The target is a DUF1653 domain-containing protein from Magnetococcus, a small domain whose sequence is shown here as one chain. The binder is a nanobody, a single antibody domain that reaches its target mainly through three loops, CDR1, CDR2 and CDR3.

Target sequence: MPPTTVKTGRYRHYKGGTYRVLGMVRHSEDERWMVHYLCEYDNNSAWVRPLHNWLSEPAPGILRFAPLDETMEN

Starting binder sequence: QVQLVESGGGLVQAGGSLRLSCAASGNIFGVYIVGWYRQTPGSQRELVATIDYDYDDYAGNTNYVDSVKGRFTISGDNAKNTVYLQMSSLKPEDTAVYYCNLQRDDPYGRYVLEYWGQGTQVTVSS

Here is the predicted structure of the unmutated complex.
Amino acid sequence: MPPTTVKTGRYRHYKGGTYRVLGMVRHSEDERWMVHYLCEYDNNSAWVRPLHNWLSEPAPGILRFAPLDETMEN
Amino acid sequence: QVQLVESGGGLVQAGGSLRLSCAASGNIFGVYIVGWYRQTPGSQRELVATIDYDYDDYAGNTNYVDSVKGRFTISGDNAKNTVYLQMSSLKPEDTAVYYCNLQRDDPYGRYVLEYWGQGTQVTVSS
């Protein structure tokens, strides 16, 4: 299980773009948890990035990815 | 493309201190999240600390894993394009190879580029 679960739904990156999280996967080579997401302004291209990066705060009170809508809890 | 050189590792007795350095070949301030990771043989590489320079604030936002809080401090020197990990109150379980890591968002936040150094050995004797 990941140490923190990132909920599916839409997020805004602090530089302005919007993204949709589909879930979490493990990186096969280093086994780190990765966030799996779509770039909404780039024909929903699919990407992953490390969980710690997703959760990081570039400045106090500034989320790297802020939820845009209430995310459905499963 | 970005080259990272770690230094400052070595052998130290428990309770001692070391300062690790990570010198980068390119500008890291205002662009990168800098991290220190560590790894022992047979284990996965684990995060130790990060300092986030990816915002227009050169003070850098720091984060630490619980096992090092209060003992380790991550900091930067913009003039030398270098990030440090000050390690105090060292314990035998801190023995590991320590790696410098850079992560950068592309300009729009779409994807991440990641770079690793070669690592520096820290050995803490009892």

Residues are numbered sequentially along each chain as shown, so the binder's numbers don't follow an antibody numbering scheme. Everything described below, structures and outcomes alike, is computed rather than measured: the effects are likely, but nobody has verified them.

The target site is rich in positive charge and in rings. Arg32, Arg49, Arg64 and Lys15 supply the charge, with His13 and His52 nearby. Tyr14, Tyr19, Tyr41 and Trp47 offer aromatic surface, and a loop running through Pro58, Ala59 and Pro60 forms a nonpolar edge. In the starting model, the binder's CDR2 covers that loop: Tyr55 rests on Tyr14, Pro58 and Ala59, while Asp52 and Asp54 form salt bridges with Arg64. CDR3 spans the rest, from His13 across to Trp47 and Arg32. Ile33 in CDR1 lies against Arg64. The starting design is the first current lead, and each round changes one or two residues of whichever design holds that place.

The first round makes D52L/R110I. Asp52, in CDR2, packs against target Pro58 and forms a salt bridge with Arg64. Arg110, in CDR3, lies against Cys39 and Trp47, and its backbone hydrogen-bonds to Tyr19 and Tyr37. Under D52L/R110I, predicted binding to the target is far worse, and the lead stays as it is. The model finds no trustworthy placement for either new residue, so no new contacts can be read. Both replacements remove a charge, which probably costs the Arg64 salt bridge at position 52, but the pair doesn't show which change matters more.

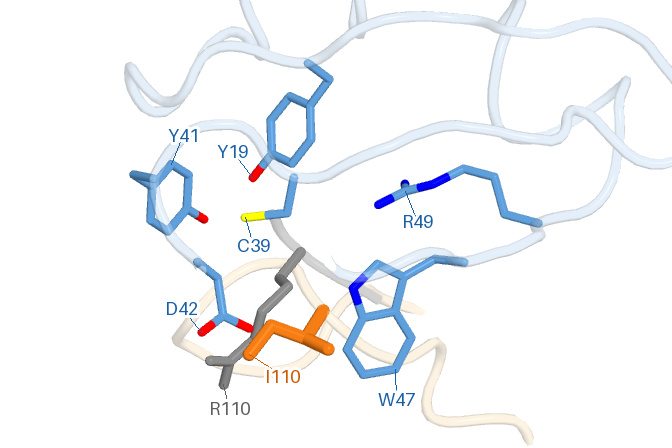
Binder substitution R110I laid onto the earlier design's pose, with the old side chain gray, the new one orange and target residues including Tyr41 and Trp47 blue. These views use one predicted model apiece and draw its polar contacts as dashes; the text follows the consensus of the predictions, so the two can differ.

The next round makes V112K alone. Val112 sits in CDR3 and packs on target Arg49. Scoring V112K suggests much poorer binding to the target, so valine is kept. The lysine has no reliably modelled position. A likely reason is that a long, charged side chain replaces a compact, nonpolar one where the lead makes a packing contact.

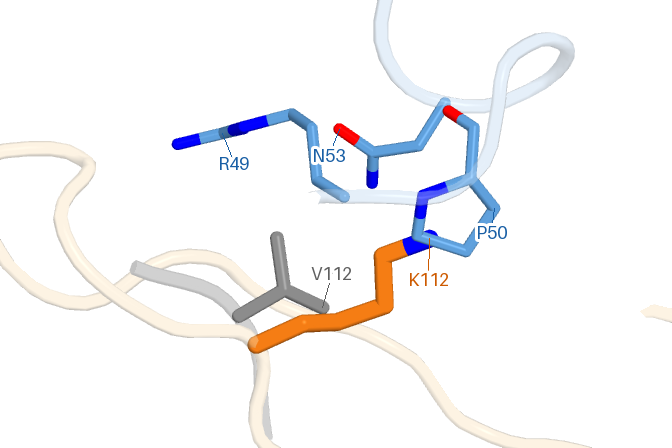
Binder substitution V112K laid onto the earlier design's pose, near target Arg49, Pro50 and Asn53.

D52Y/V112P returns to both of these positions. Asp52 still has its contact with Pro58 and its salt bridge with Arg64, and Val112 still packs on Arg49. The D52Y/V112P change is predicted to hurt binding badly, and it is not carried forward. Again the model commits to no placement for the new residues. Tyrosine can pack, but it carries no negative charge to pair with Arg64, which may be part of the loss. The share due to proline at 112 can't be separated.

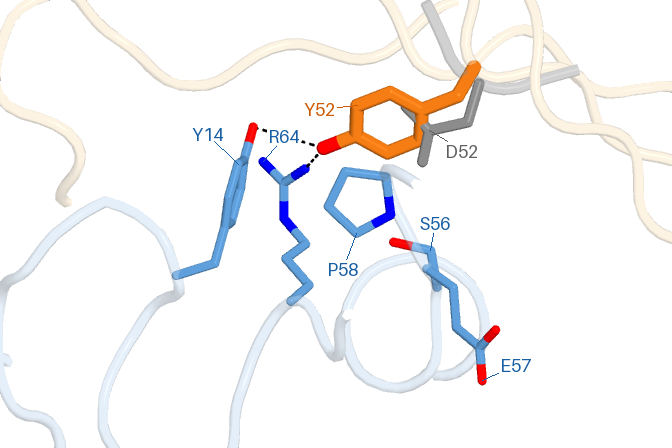
Binder substitution D52Y beside target Tyr14, Pro58 and Arg64.

Y55D/E114Y pairs a CDR2 position with one near the end of CDR3. Tyr55 spreads over target Tyr14, Pro58 and Ala59, and Glu114 forms a salt bridge with Arg32. Y55D/E114Y, when placed in the current lead, is predicted to shift binding to the target strongly and unfavorably. The lead is unchanged. Neither new residue is placed with confidence. Aspartate offers no aromatic surface for the proline-containing loop, and tyrosine has no negative charge for Arg32, so either swap could plausibly do harm.

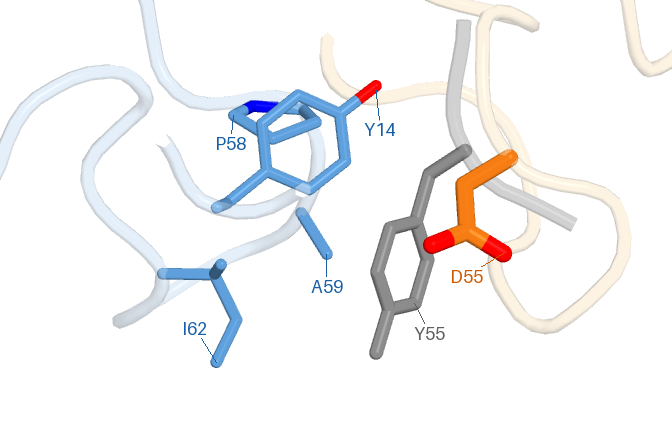
Binder substitution Y55D beside target Tyr14, Pro58, Ala59 and Ile62.

D52H/D105V alters two aspartates. Asp52 has the contacts already described. Asp105, in CDR3, hydrogen-bonds to and packs on target His13, and forms salt bridges with Arg49 and Arg64. Our model estimates that D52H/D105V greatly diminishes binding, so both aspartates remain. The variant's contacts can't be read with any confidence. The inference is electrostatic: two negative charges are lost in front of a strongly positive surface.

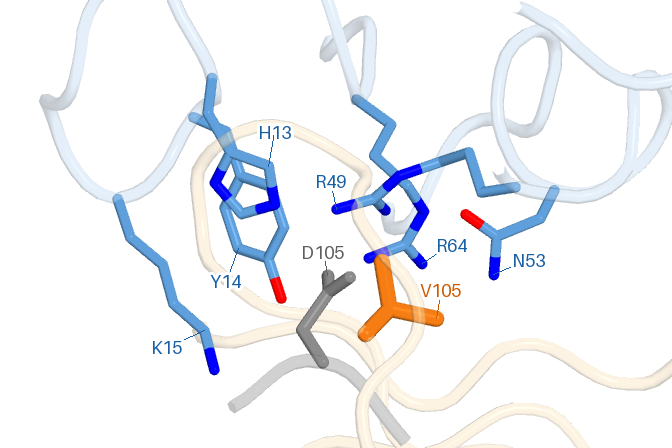
Binder substitution D105V laid onto the earlier design's pose, near target His13, Arg49 and Arg64.

P107I/E114D changes two more CDR3 residues. Pro107 makes only slight contact with target Lys15, while Glu114 holds its salt bridge with Arg32. The P107I/E114D substitution is predicted to reduce affinity for the target severely, and the lead stands. Ile107 touches Lys15 as lightly as proline did, whereas Asp114 keeps no lasting contact with the target. Aspartate has glutamate's charge on a shorter side chain, so reach may be the difficulty, though the effect of P107I isn't isolated.

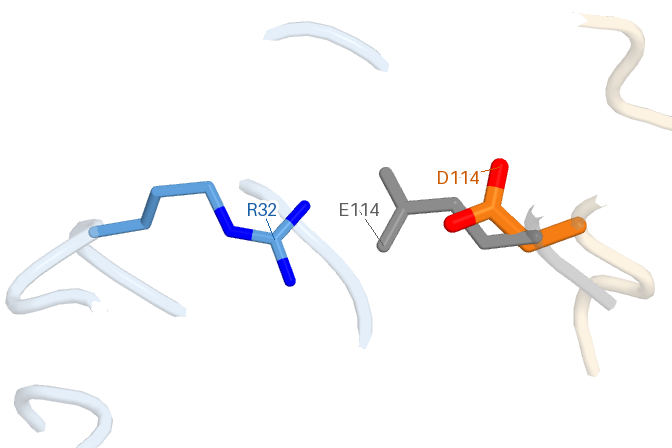
Binder substitution E114D beside target Arg32.

Q103L stands alone. Gln103, in CDR3, hydrogen-bonds to target Asn53. Under Q103L, binding to the target is predicted to be about the same, and the lead keeps its glutamine. Leu103 packs on Pro50 and Asn53 instead. Elsewhere, the binder's own Tyr37 gains hydrogen bonds to Arg32 and His52 and packs on His52, while Ile33 loses its contact with Arg64. Nonpolar packing seems to make up for the lost hydrogen bond here.

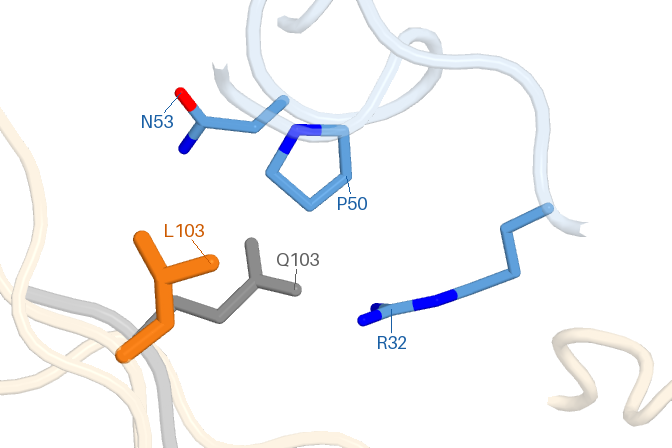
Binder substitution Q103L beside target Arg32, Pro50 and Asn53.

G109F puts a large ring where the binder has no side chain at all. Gly109, in CDR3, touches the target only through its backbone, which hydrogen-bonds to Tyr19 and Arg49. Scoring G109F suggests better binding to the target, and the variant becomes the current lead. Phe109 packs on His13 and Lys15, and its backbone hydrogen-bonds to Tyr19 and Tyr41. The exchange has costs: Asp105 loses its salt bridge with Arg64, and the backbones of Tyr108 and Arg110 let go of Tyr19, although Arg110's backbone gains Tyr41. The likeliest benefit is the new nonpolar surface where glycine offered none.

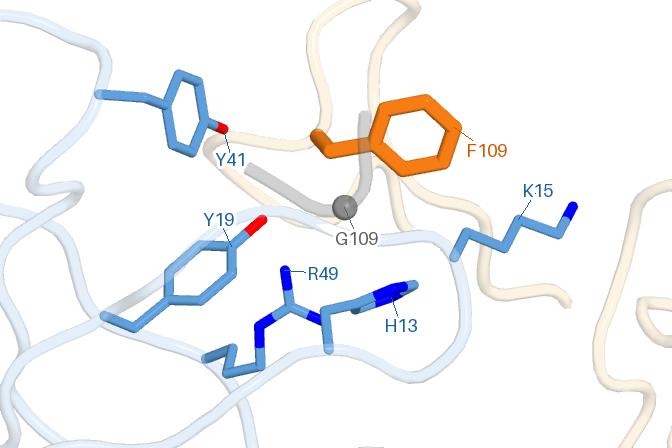
Binder substitution G109F beside target His13, Lys15, Tyr19, Tyr41 and Arg49.

Y58L/F109L builds on that lead. Tyr58, in CDR2, packs on target Pro60, and Phe109 has the contacts just described. The Y58L/F109L change is predicted to help binding, and both leucines are carried forward. Leu109 reproduces phenylalanine's contacts, packing on His13 and Lys15 with backbone hydrogen bonds to Tyr19 and Tyr41. Leu58 has no lasting contact with the target. The listed contacts therefore don't explain the gain, and since the two changes arrive together, neither can claim it.

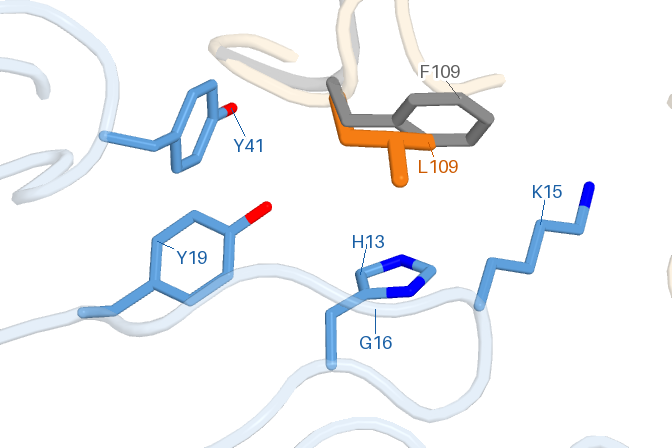
Binder substitution F109L beside target His13, Lys15, Tyr19 and Tyr41.

D105M/Y111F works within CDR3. In the new lead, Asp105 hydrogen-bonds to His13 and forms a salt bridge with Arg49, while Tyr111 packs on Trp47. D105M/Y111F, when placed in the current lead, is predicted to shift binding to the target sharply in the unfavorable direction, and it is set aside. Phe111 still packs on Trp47, but Met105 only grazes Lys15. Contacts also vanish at a distance: Ile33 with Arg64, Leu47 with His52, and Leu109 with His13. Losing aspartate's charge is a reasonable suspect, though the pair leaves this unproven.

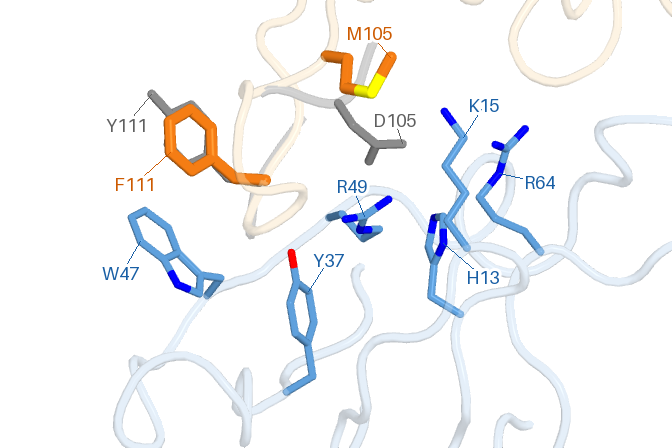
Binder substitutions D105M and Y111F beside target His13, Trp47 and Arg49.

Y55R/Y111P removes two tyrosines. Tyr55 in this lead covers Tyr14, Pro58, Ala59 and Ile62, and Tyr111 packs on Trp47. Our model estimates that Y55R/Y111P diminishes binding by a wide margin, leaving the lead in place. No dependable position emerges for either new residue. Each swap gives up an aromatic ring that packs on the target, which probably weakens both ends of the interface.

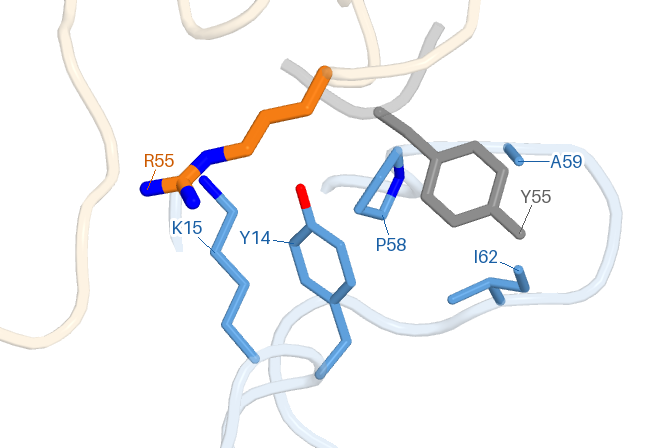
Binder substitution Y55R laid onto the earlier design's pose, near target Tyr14, Pro58, Ala59 and Ile62.

I33P/Q103Y joins CDR1 to CDR3. Ile33 packs on target Arg64, and Gln103 hydrogen-bonds to Asn53. The I33P/Q103Y substitution is predicted to reduce affinity for the target drastically, and neither change is kept. The new contacts are unresolved. Because Q103L cost almost nothing in the earlier background, losing glutamine's hydrogen bond seems too small a reason by itself. Tyrosine's bulk or the change at 33 may matter more.

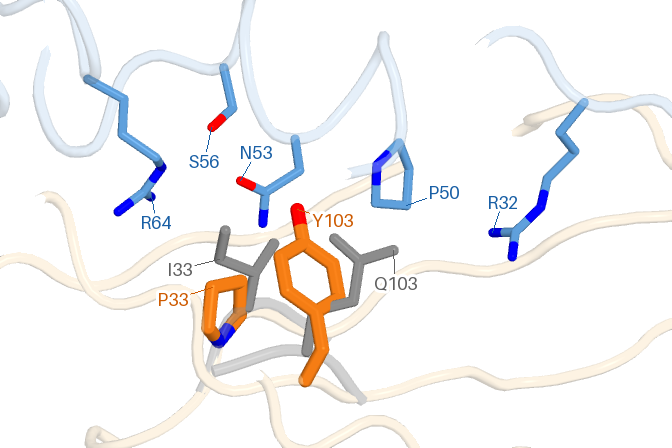
Binder substitutions I33P and Q103Y laid onto the earlier design's pose, near target Pro50, Asn53 and Arg64.

Q103D/D105E shuffles acidic and polar groups. Gln103 hydrogen-bonds to Asn53; Asp105 hydrogen-bonds to His13 and forms a salt bridge with Arg49. Under Q103D/D105E, predicted binding to the target is far worse, and the lead is retained. The model supports no definite contacts for the new pair. Glutamate keeps the negative charge at 105, so loss of charge can't be the explanation there; its greater length may fit poorly, or the fault may lie at 103.

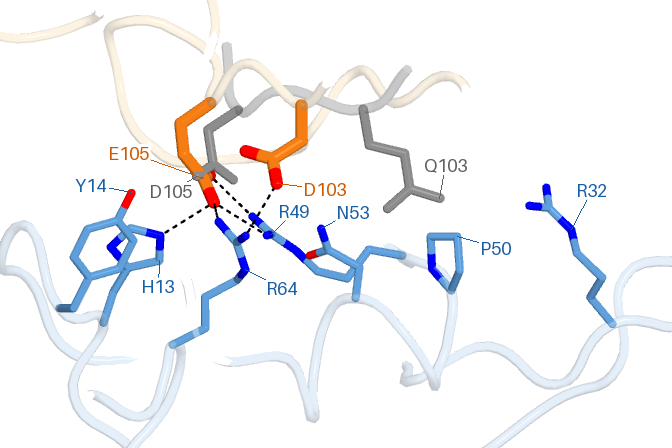
Binder substitutions Q103D and D105E beside target His13, Arg49 and Asn53.

D105S/V112L tests the same aspartate with a different partner. Asp105 has the contacts with His13 and Arg49 given above, and Val112 packs on Arg49. Scoring D105S/V112L suggests much poorer binding to the target, so the lead doesn't change. Where the new side chains settle is unclear. Serine is polar but uncharged and can't replace the salt bridge, while leucine is nonpolar like valine but larger. The result doesn't divide the blame.

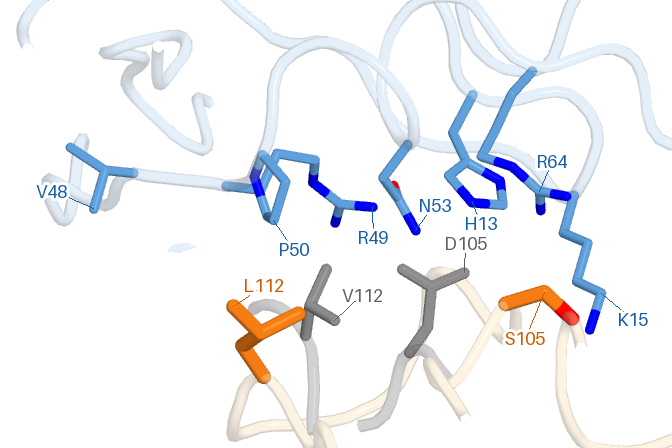
Binder substitutions D105S and V112L laid onto the earlier design's pose, near target His13, Arg49 and Pro50.

R110G/Y111R changes two neighbors in CDR3. Arg110 packs on target Cys39, Tyr41 and Trp47, with a backbone hydrogen bond to Tyr37, and Tyr111 packs on Trp47. The R110G/Y111R change is predicted to hurt binding heavily, and it is dropped. No new contacts can be assigned. Glycine has no side chain to cover the surface that Arg110 occupies, and arginine at 111 lacks tyrosine's ring, so packing around Trp47 probably suffers.

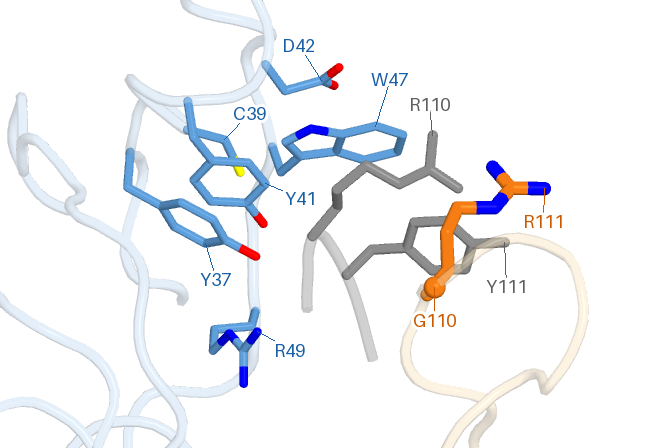
Binder substitutions R110G and Y111R laid onto the earlier design's pose, near target Cys39, Tyr41 and Trp47.

Y55F removes a single hydroxyl group from the residue that covers Tyr14, Pro58, Ala59 and Ile62. Y55F, when placed in the current lead, is predicted to shift binding to the target unfavorably, and tyrosine stays. Phe55 keeps all four packing contacts, and the backbone of neighboring Asp54 even gains a hydrogen bond to Tyr14. The contacts don't explain the loss. They suggest only that the hydroxyl has some value not visible in them.

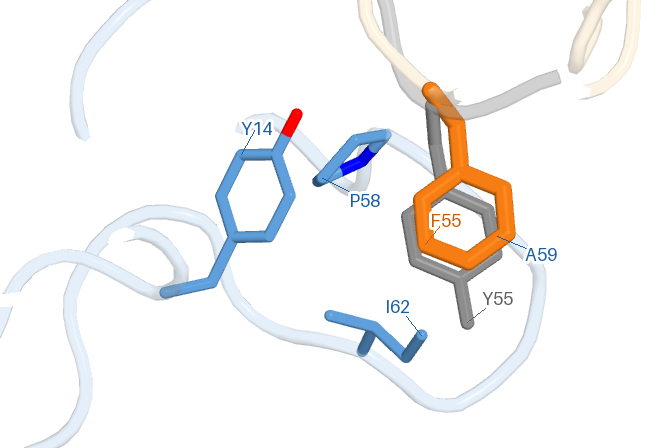
Binder substitution Y55F beside target Tyr14, Pro58, Ala59 and Ile62.

V112D places a negative charge at the position that packs on Arg49. Our model estimates that V112D diminishes binding greatly, and the lead keeps its valine. Aspartate has no reliable modelled position. Its charge is opposite to arginine's, yet the outcome is as poor as it was for positively charged lysine. This suggests that the position favors a nonpolar side chain over a charge of either sign.

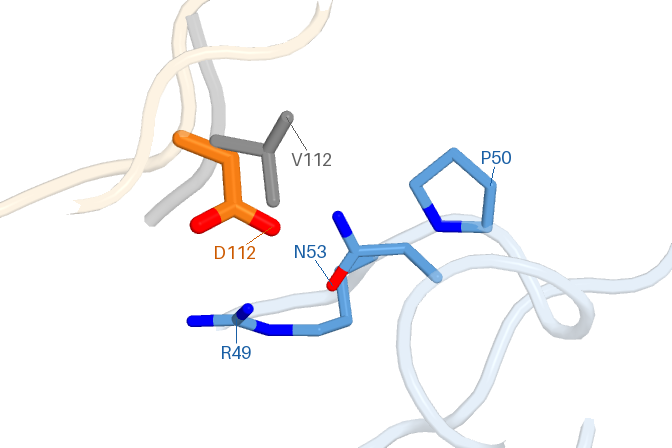
Binder substitution V112D laid onto the earlier design's pose, near target Arg49, Pro50 and Asn53.

The best design overall is therefore the lead that came out of Y58L/F109L. It differs from the starting binder at two positions, with leucine at both 58 and 109, and is predicted to bind far better than the start.

Final binder sequence: QVQLVESGGGLVQAGGSLRLSCAASGNIFGVYIVGWYRQTPGSQRELVATIDYDYDDLAGNTNYVDSVKGRFTISGDNAKNTVYLQMSSLKPEDTAVYYCNLQRDDPYLRYVLEYWGQGTQVTVSS

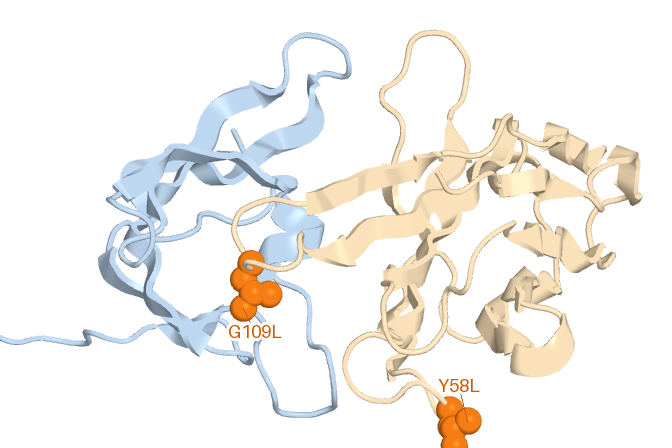
The whole final complex, with the target pale blue, the binder pale orange and the side chains that differ from the start, Leu58 and Leu109, as orange spheres.

What the predictions favor, then, is a binder that answers this target's positive charges with well-placed acids and covers its rings and prolines with fitted packing. Position 109 gives the clearest gain: a sizable nonpolar side chain over His13 and Lys15 is favored over glycine. Phenylalanine does this alone, and leucine keeps the same contacts, though its further gain came together with Y58L. Position 112 favors valine, since lysine and aspartate each fail alone; proline and leucine also fared badly, but only in company. Position 55 favors tyrosine, with even phenylalanine falling short.

Other lessons carry more doubt because the changes came in pairs. Aspartate looks best at 52, facing Arg64, and at 105, facing His13 and Arg49, where even glutamate appeared in a failing pair. Glutamate at 114 seems suited to Arg32, and shortening it may lose the contact. Arg110 and Tyr111 appear to work together around Trp47, where losing bulk or an aromatic ring is a risk. Position 103 is more forgiving, as leucine can stand in for glutamine, but tyrosine and aspartate there both belonged to failing pairs. Asp54 and Asn61 also contact the target in the final model, but they were never varied, so their importance remains open. The main things to avoid are removing acids that face the arginines, putting charge where Val112 packs, and trading away the aromatic cover at position 55.